The target is a YbaK/aminoacyl-tRNA synthetase-associated domain-containing protein from Actinomycetes.

Target sequence: MSTPAIEAAAAAGIPHEVVRHGPVSSVEEAARVQGVEVRDLVKTLVVRRAEGEYLFVLVPGDRSISWPKLRTLLGVNRLSMPDAATAKDATGYERGTITPFGSATAWPVIADERTRGRTISLGAGERGLGLRVAADAAIKALSGTFADVTD

Starting minibinder sequence: SEALEILLEMIRNDPYILFEINESKEFNKAFDQVEKVLKKKLKLAKKGKASVDEIQNEVHNILKFYAKKMGLSSDEKLMKKRIKKLLEDYLSQ

Backbone model:
Amino acid sequence: MSTPAIEAAAAAGIPHEVVRHGPVSSVEEAARVQGVEVRDLVKTLVVRRAEGEYLFVLVPGDRSISWPKLRTLLGVNRLSMPDAATAKDATGYERGTITPFGSATAWPVIADERTRGRTISLGAGERGLGLRVAADAAIKALSGTFADVTD
Amino acid sequence: SEALEILLEMIRNDPYILFEINESKEFNKAFDQVEKVLKKKLKLAKKGKASVDEIQNEVHNILKFYAKKMGLSSDEKLMKKRIKKLLEDYLSQ
């Protein structure tokens, strides 16, 4: 079984593991079944910088985007988040499955600095499916950057 | 508004408030209820006609019911604290 995300990780030649799991009852269980810590369950959020301009922000599972830090980094006064339908149009992924790998458009990627040096789990385009990768390798393959963008 | 959209997504994506772990239909139903409360009550709060604590409690009760119904583990004290912070940040803008 494969998804655009899995194909993209493979095509990028980065070491990765695909983890499939059934229902879980907590975020701690979700981390355990994927072989990572909660902070390494990295959320892929779609942020709208301007009309038709998006970016991916990768956020540790126990943290939230700092909108002031992100606005300062990007040099903008306003940011927003698209709804699920708009996010799907921009990425090709349903809410809850979004990942920068294999996205319909290669939007810029910013990973929170705290993911640097860690093995993380990303969405993989399907519910119950995770992509476990070294963050440094993933961000390099995605031509992304690390920055302090969370609280 | 854009600020409200951000608040809703931060609530939706916080694993200690609400986390789309397993089932999207039940999750979406609970989240629709949260969205309705926030759309109504945040307008009132900006006019001084509803309190942060009132809104926090309504949101928490919806999510607590959802969590219990779906057999999800949650830390109620942490959930309430994180909801309150997001509401306060929204109202301070």
């Amino acid at each position: 079984m494969s998804t655009p995300a899995i194909e993209a990780a493979a095509a990028a030649g980065i070491p990765h593991e695909v983890v499939r799991h059934g229902p879980v009852s907590s975020v701690e269980e979700a981390a355990r079944v994927q072989g990572v810590e909660v902070r390494d369950l990295v959320k892929t959020l779609v942020v709208r910088r301007a009309e038709g301009e998006y970016l991916f922000v990768l956020v540790p599972g126990d943290r939230s985007i700092s909108w002031p830090k992100l606005r300062t980094l990007l040099g903008v006064n306003r940011l927003s988040m698209p709804d699920a339908a708009t996010a799907k149009d921009a990425t090709g992924y349903e809410r809850g499955t979004i990942t920068p790998f294999g996205s319909a458009t290669a939007w810029p990627v910013i990973a929170d600095e705290r993911t640097r040096g860690r093995t993380i789990s990303l969405g993989a385009g399907e519910r119950g499916l995770g992509l476990r990768v070294a963050a440094d390798a993933a961000i390099k393959a995605l031509s992304g950057t690390f920055a302090d963008v969370t609280d | 508004s854009e600020a409200l959209e951000i608040l809703l997504e931060m609530i939706r994506n916080d694993p200690y408030i609400l986390f789309e772990i397993n089932e999207s239909k039940e999750f979406n139903k609970a989240f629709d209820q949260v969205e309705k409360v926030l759309k109504k009550k945040l307008k009132l709060a900006k006019k001084g006609k509803a309190s942060v604590d009132e809104i926090q409690n309504e949101v928490h009760n919806i999510l607590k019911f959802y969590a219990k119904k779906m057999g999800l583990s949650s830390d109620e004290k942490l959930m309430k604290k994180r909801i309150k912070k997001l509401l306060e940040d929204y109202l301070s803008q």

All structures and binding outcomes here are predictions from modeled complexes, not measurements.

The first mutant combined E2Y, N13W, S24E and L72N in the binder, and against the starting design it lost heavily on predicted affinity. In the binder's first helix, E2 had rested on target S80, while N13 had packed against target L45 and made a backbone hydrogen bond with K43. Of the loop residues, L72 had touched target S25, and S24 had only grazed R127. Tryptophan may have been too bulky at 13, but the mutant had no reliable pose in which to check.

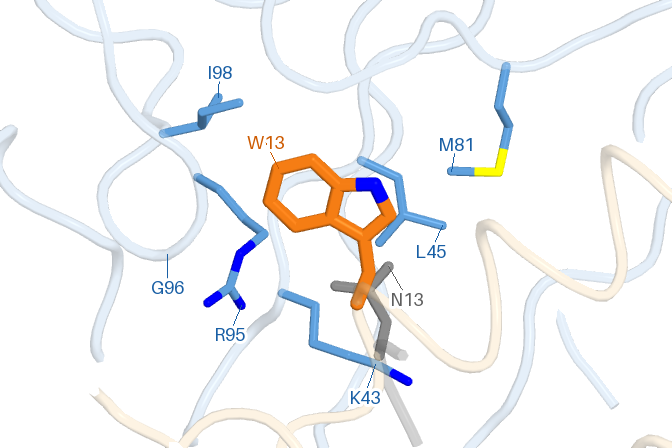
N13W near target K43, L45 and R95, with the old side chain gray, the new one orange and target residues blue. These views use one predicted model apiece and draw its polar contacts as dashes; a bond that most other predictions lack is treated as absent in the text.

With R12D and L72Q, the starting design was predicted to remain much the better binder. Binder R12 lay against target R95, so replacing it with an acid might have turned repulsion into attraction. Yet no convincing complex emerged. The long arginine's packing may have outweighed its charge, or L72's contact with target S25 may have been missed.

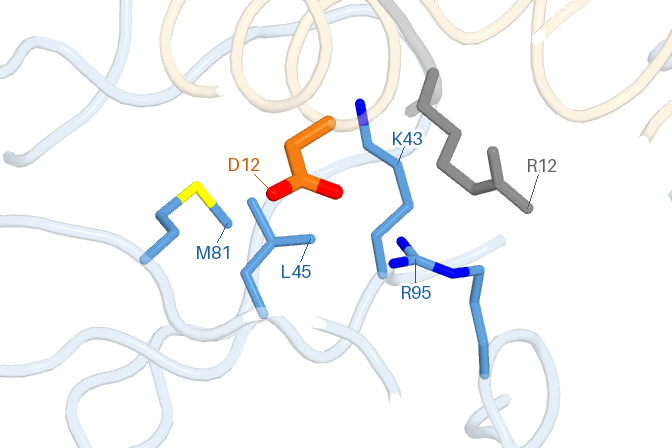
R12D laid onto the earlier design's pose, near target M81 and R95.

Next came F19W and R82M, which badly hurt predicted binding. F19, in the loop after the binder's first helix, had packed on target V27, whereas R82, in the fourth helix, had just brushed target D62 and S64. The model could not place this mutant with confidence, leaving the cause open.

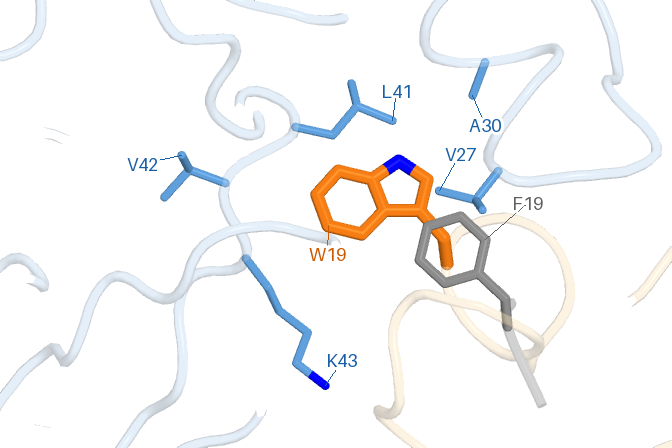
F19W near target V27, L41 and K43.

The affinity of the E2A, E9P mutant appeared about the same as the starting design's in the prediction. Alanine gave up the contact with target S80, and proline kept E9's packing on target M81 but lost its salt bridge to R95. Binder E5 picked up S80 and a backbone hydrogen bond with M81, perhaps in compensation. The starting design stayed in place.

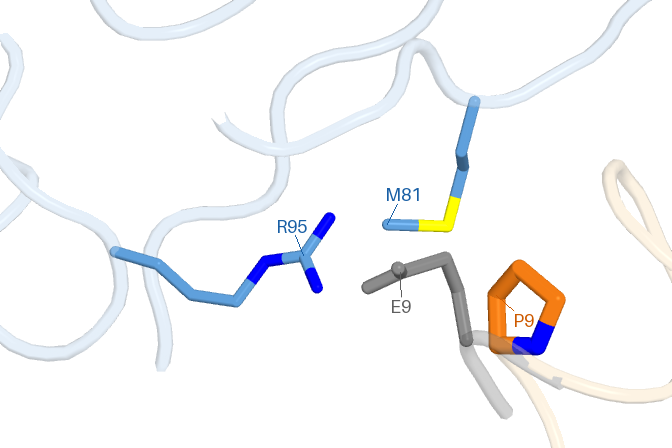
E9P beside target M81 and R95.

Carrying N13Y and I21A, the binder was predicted to associate far less readily than the starting design. Position 13 again received a large ring beside target K43 and L45, while alanine removed most of a loop side chain that had packed on target V24 and S26. Either crowding or lost packing was plausible, since the pose was uncertain.

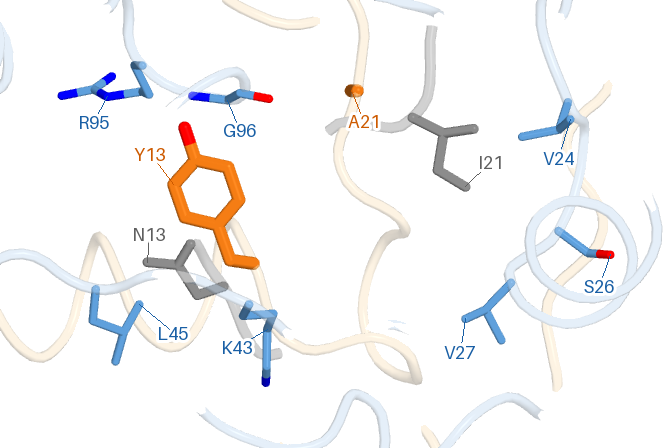
N13Y and I21A, with target V24, S26, K43 and L45.

The M10E, L78E mutant engaged the target much more strongly in the model than the starting design did. In the binder's first helix, M10 had simply packed against target W67; glutamate hydrogen-bonded to it, as suits a tryptophan with an indole NH to donate. Position 78, in the fourth helix, made no consistent contact before or after. Binder Y16, F19 and E20 also gained packing on target V38, S26 and R95, respectively. The new hydrogen bond was an appealing explanation, though neither mutation was tested alone. Both were carried forward.

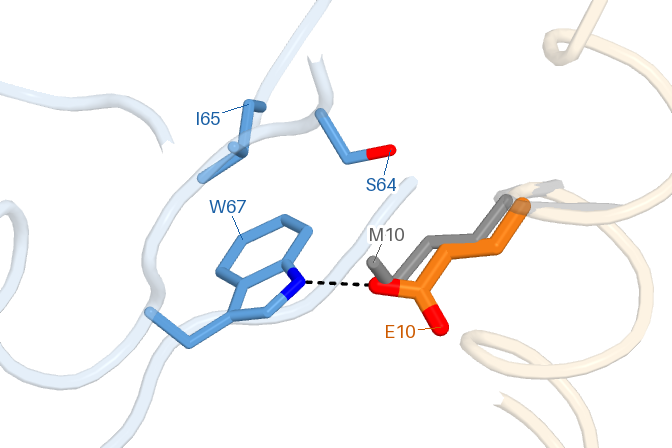
M10E beside target S64, I65 and W67.

Against this new best design, the mutant with E5N, I6N, Y16G and S51K won by a wide margin on predicted affinity. Binder I6 had packed on target W67. Asparagine kept that contact, added S80 and hydrogen-bonded to the backbone of target L79 and M81, suggesting that a small amide could satisfy an exposed strand edge as a hydrocarbon could not. G16 surrendered the tyrosine's packing on target V27, V38 and D62, and positions 5 and 51 had no steady contacts. The binder also shifted, bringing N13 into a hydrogen bond with target R95. All four mutations were kept.

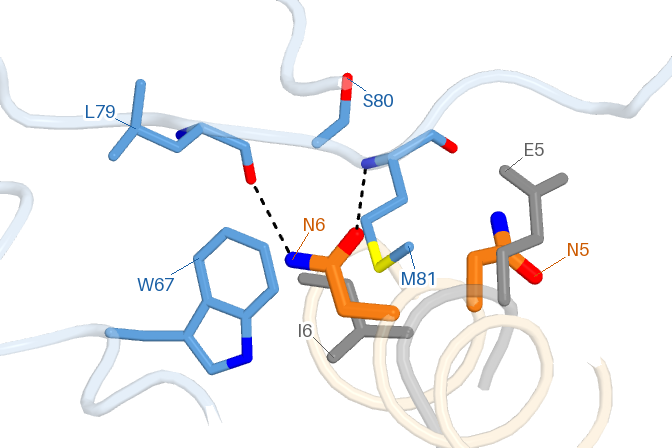
I6N and E5N, with target W67, L79, S80 and M81.

With R12A, N13I, E23R and L86M added, the best design so far was expected to remain far stronger. Three of these touched target R95's partners: binder R12 had packed on it, N13 had hydrogen-bonded to it, and E23 had formed a salt bridge. L86 had scarcely reached target S64. No dependable pose was found, but stripping those contacts and putting a positive charge at 23 was a likely cause.

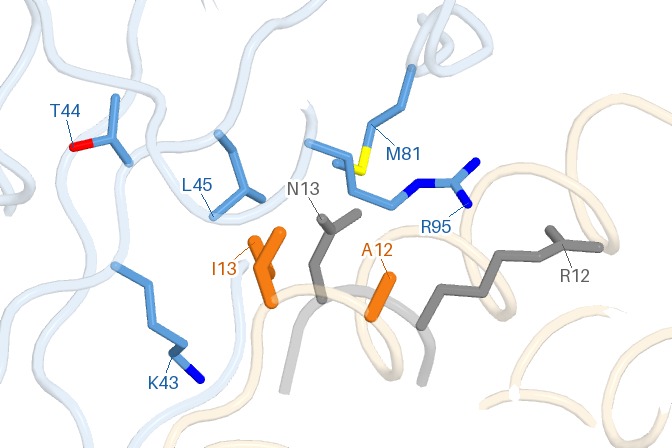
N13I and R12A near target K43, L45 and R95.

Then came E2D, E10S, P15G and E23S, which sharply weakened predicted binding. Binder E2 had by now acquired a salt bridge to target R78 and a hydrogen bond to the L79 backbone; the shorter aspartate only packed on S80. S10 still hydrogen-bonded to target W67 but no longer packed against it. G15 lost target K43, and S23 exchanged the R95 salt bridge for a hydrogen bond to target R127. The pose shifted, and the smaller side chains apparently could not replace what had been lost.

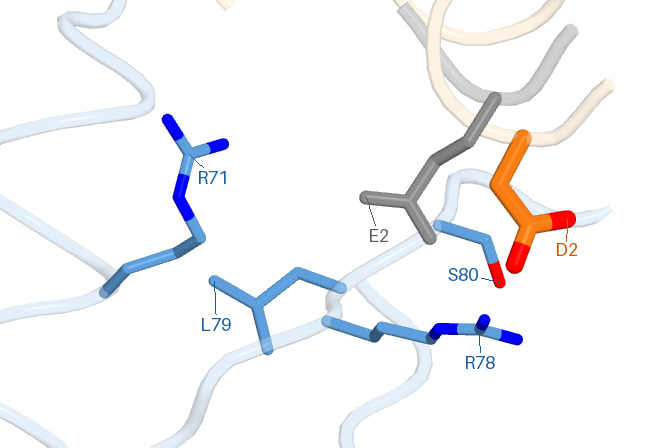
E2D near target R78, L79 and S80.

For N6Y with F19Q, computed affinity appeared far below that of the best design so far. Tyrosine packed broadly on target L45, S64, I65, W67 and M81 and hydrogen-bonded to the I65 backbone, but abandoned the bonds to L79 and M81. The binder moved, its E2 let go of target R78, and Q19 barely reached the target loop where phenylalanine had packed on S25 and S26. Broader packing seemed a poor substitute for the strand-edge bonds.

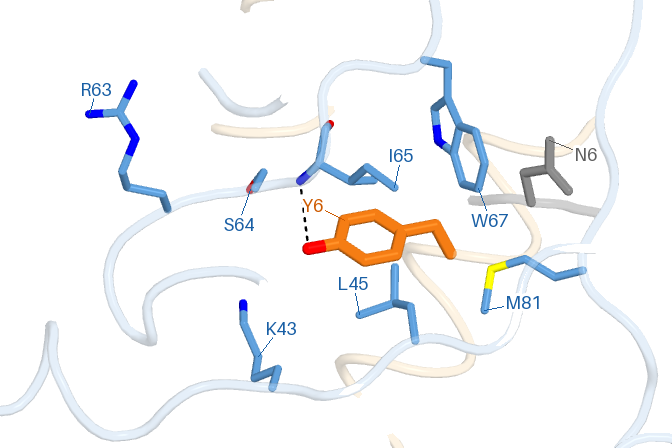
N6Y among target L45, I65, W67 and M81.

The mutant bearing N6M, R12Y, R82L and D89M was predicted to associate much less readily than the best design so far. Methionine could not reproduce N6's side-chain hydrogen bonds. In the binder's fourth helix, R82 had bonded to the target's G61 backbone and D89 to S64, and both became hydrophobic. With R12 changed too and no trustworthy pose, the blame could not be divided.

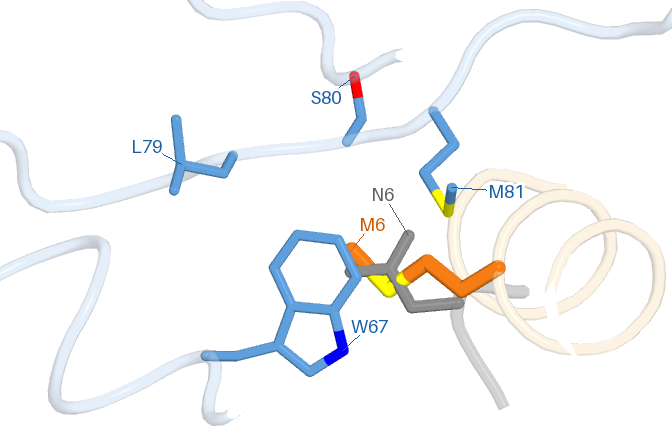
N6M near target W67, L79, S80 and M81.

With just R12Y and D89S, the modeled binder engaged the target far more weakly than the best design so far. Tyrosine still packed on target R95 and removed the like-charge pairing, but serine lost D89's hydrogen bond to target S64. Binder E2 also lost packing on target R78 and L79. Relieving the repulsion was evidently not enough to offset the other changes.

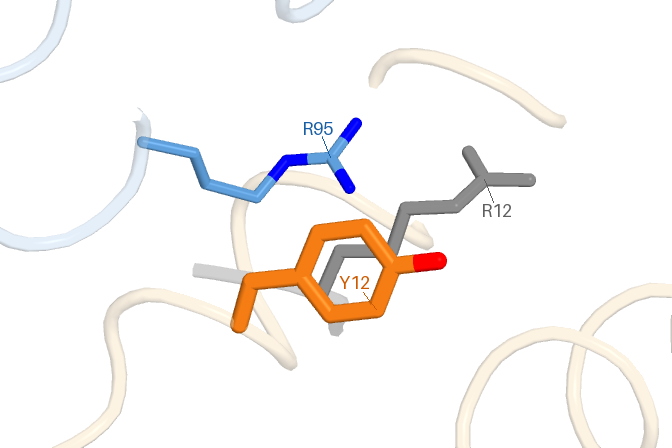
R12Y beside target R95.

Against the best design so far, F19Q with E20P won on predicted affinity. In this binder loop, Q19 gave up packing on target S25 and S26, but P20 packed on target R95 and G96 and made a backbone hydrogen bond with R127, where glutamate had only grazed P23. It thus took over contacts from binder I21, perhaps with a stiffer loop. Binder E10 gained a hydrogen bond to the target's I65 backbone, and D75 paired backbones with target S25. Both mutations were retained. F19Q's presence here also pointed toward N6Y as the earlier culprit, without proving it.

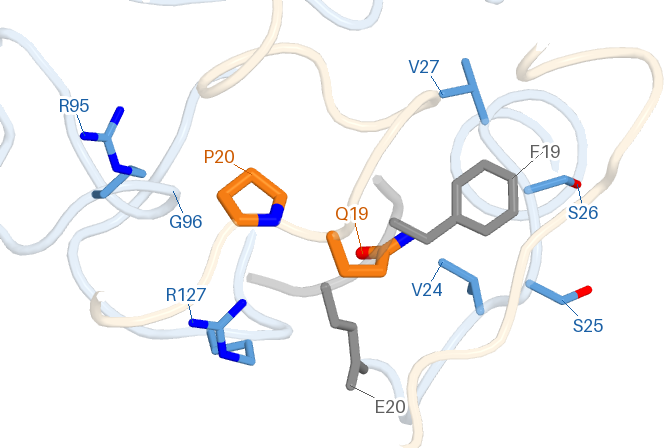
F19Q and E20P, with target S25, S26, R95, G96 and R127.

With E9K, P20A, E78Q and D89T, the best design so far was predicted to stay well ahead. Lysine put a positive charge where binder E9 had paired with target R95, and alanine removed the proline ring. Binder E78 had by now packed on target S26 and V27 and hydrogen-bonded to the V27 and E28 backbone, while D89 had held target S64. Charge reversal was one suspect, but the pose was unresolved.

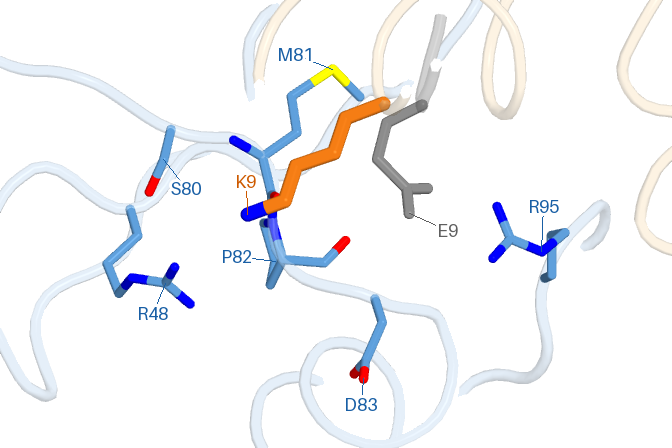
E9K laid onto the earlier design's pose, near target M81 and R95.

The pair E9A and E10Y greatly hurt predicted binding, and gave no credible pose. The binder lost the carboxylate paired with target R95 and the one at 10, which had bonded to target I65 and W67. Since E9P had been tolerated, I suspected the tyrosine more, although that was in an earlier background.

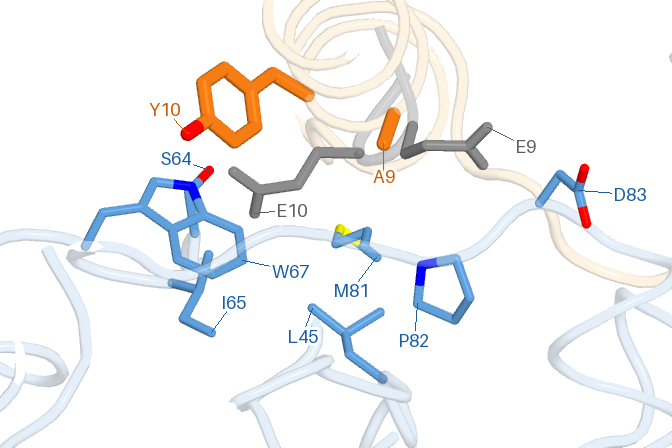
E10Y and E9A near target I65, W67 and M81.

The best design overall carried E5N, I6N, M10E, Y16G, F19Q, E20P, S51K and L78E. It was predicted to bind far better than the start, with a confidently modeled interface.

Final sequence: SEALNNLLEEIRNDPGILQPINESKEFNKAFDQVEKVLKKKLKLAKKGKAKVDEIQNEVHNILKFYAKKMGLSSDEKEMKKRIKKLLEDYLSQ

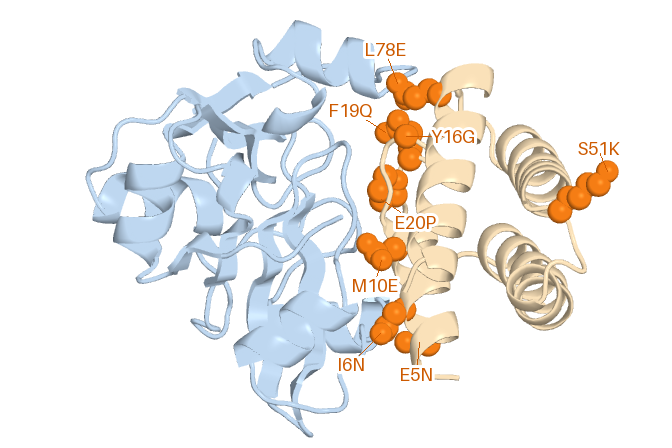
The final complex, with the target pale blue, the binder pale orange and the mutated side chains as orange spheres.

For this target, the predictions favor a first helix with well-placed polar groups: a small amide at binder position 6 for the target's L79 and M81 backbone, and glutamates at 10 for target I65 and W67 and at 2 for target R78 and L79. Around target R95, they favor binder acids at 9 and 23, asparagine at 13 and proline at 20; even R12 stayed, despite its charge. The binder's fourth helix added hydrogen bonds from E78, R82 and D89 to target V27, G61 and S64, while aromatics at binder positions 16 and 19 proved dispensable. With the caveat that mutations always came in groups, the predictions argue against bulky or hydrophobic replacements at 6, 10 and 13, shortening the glutamates that reach the target, and adding positive charge beside target R95.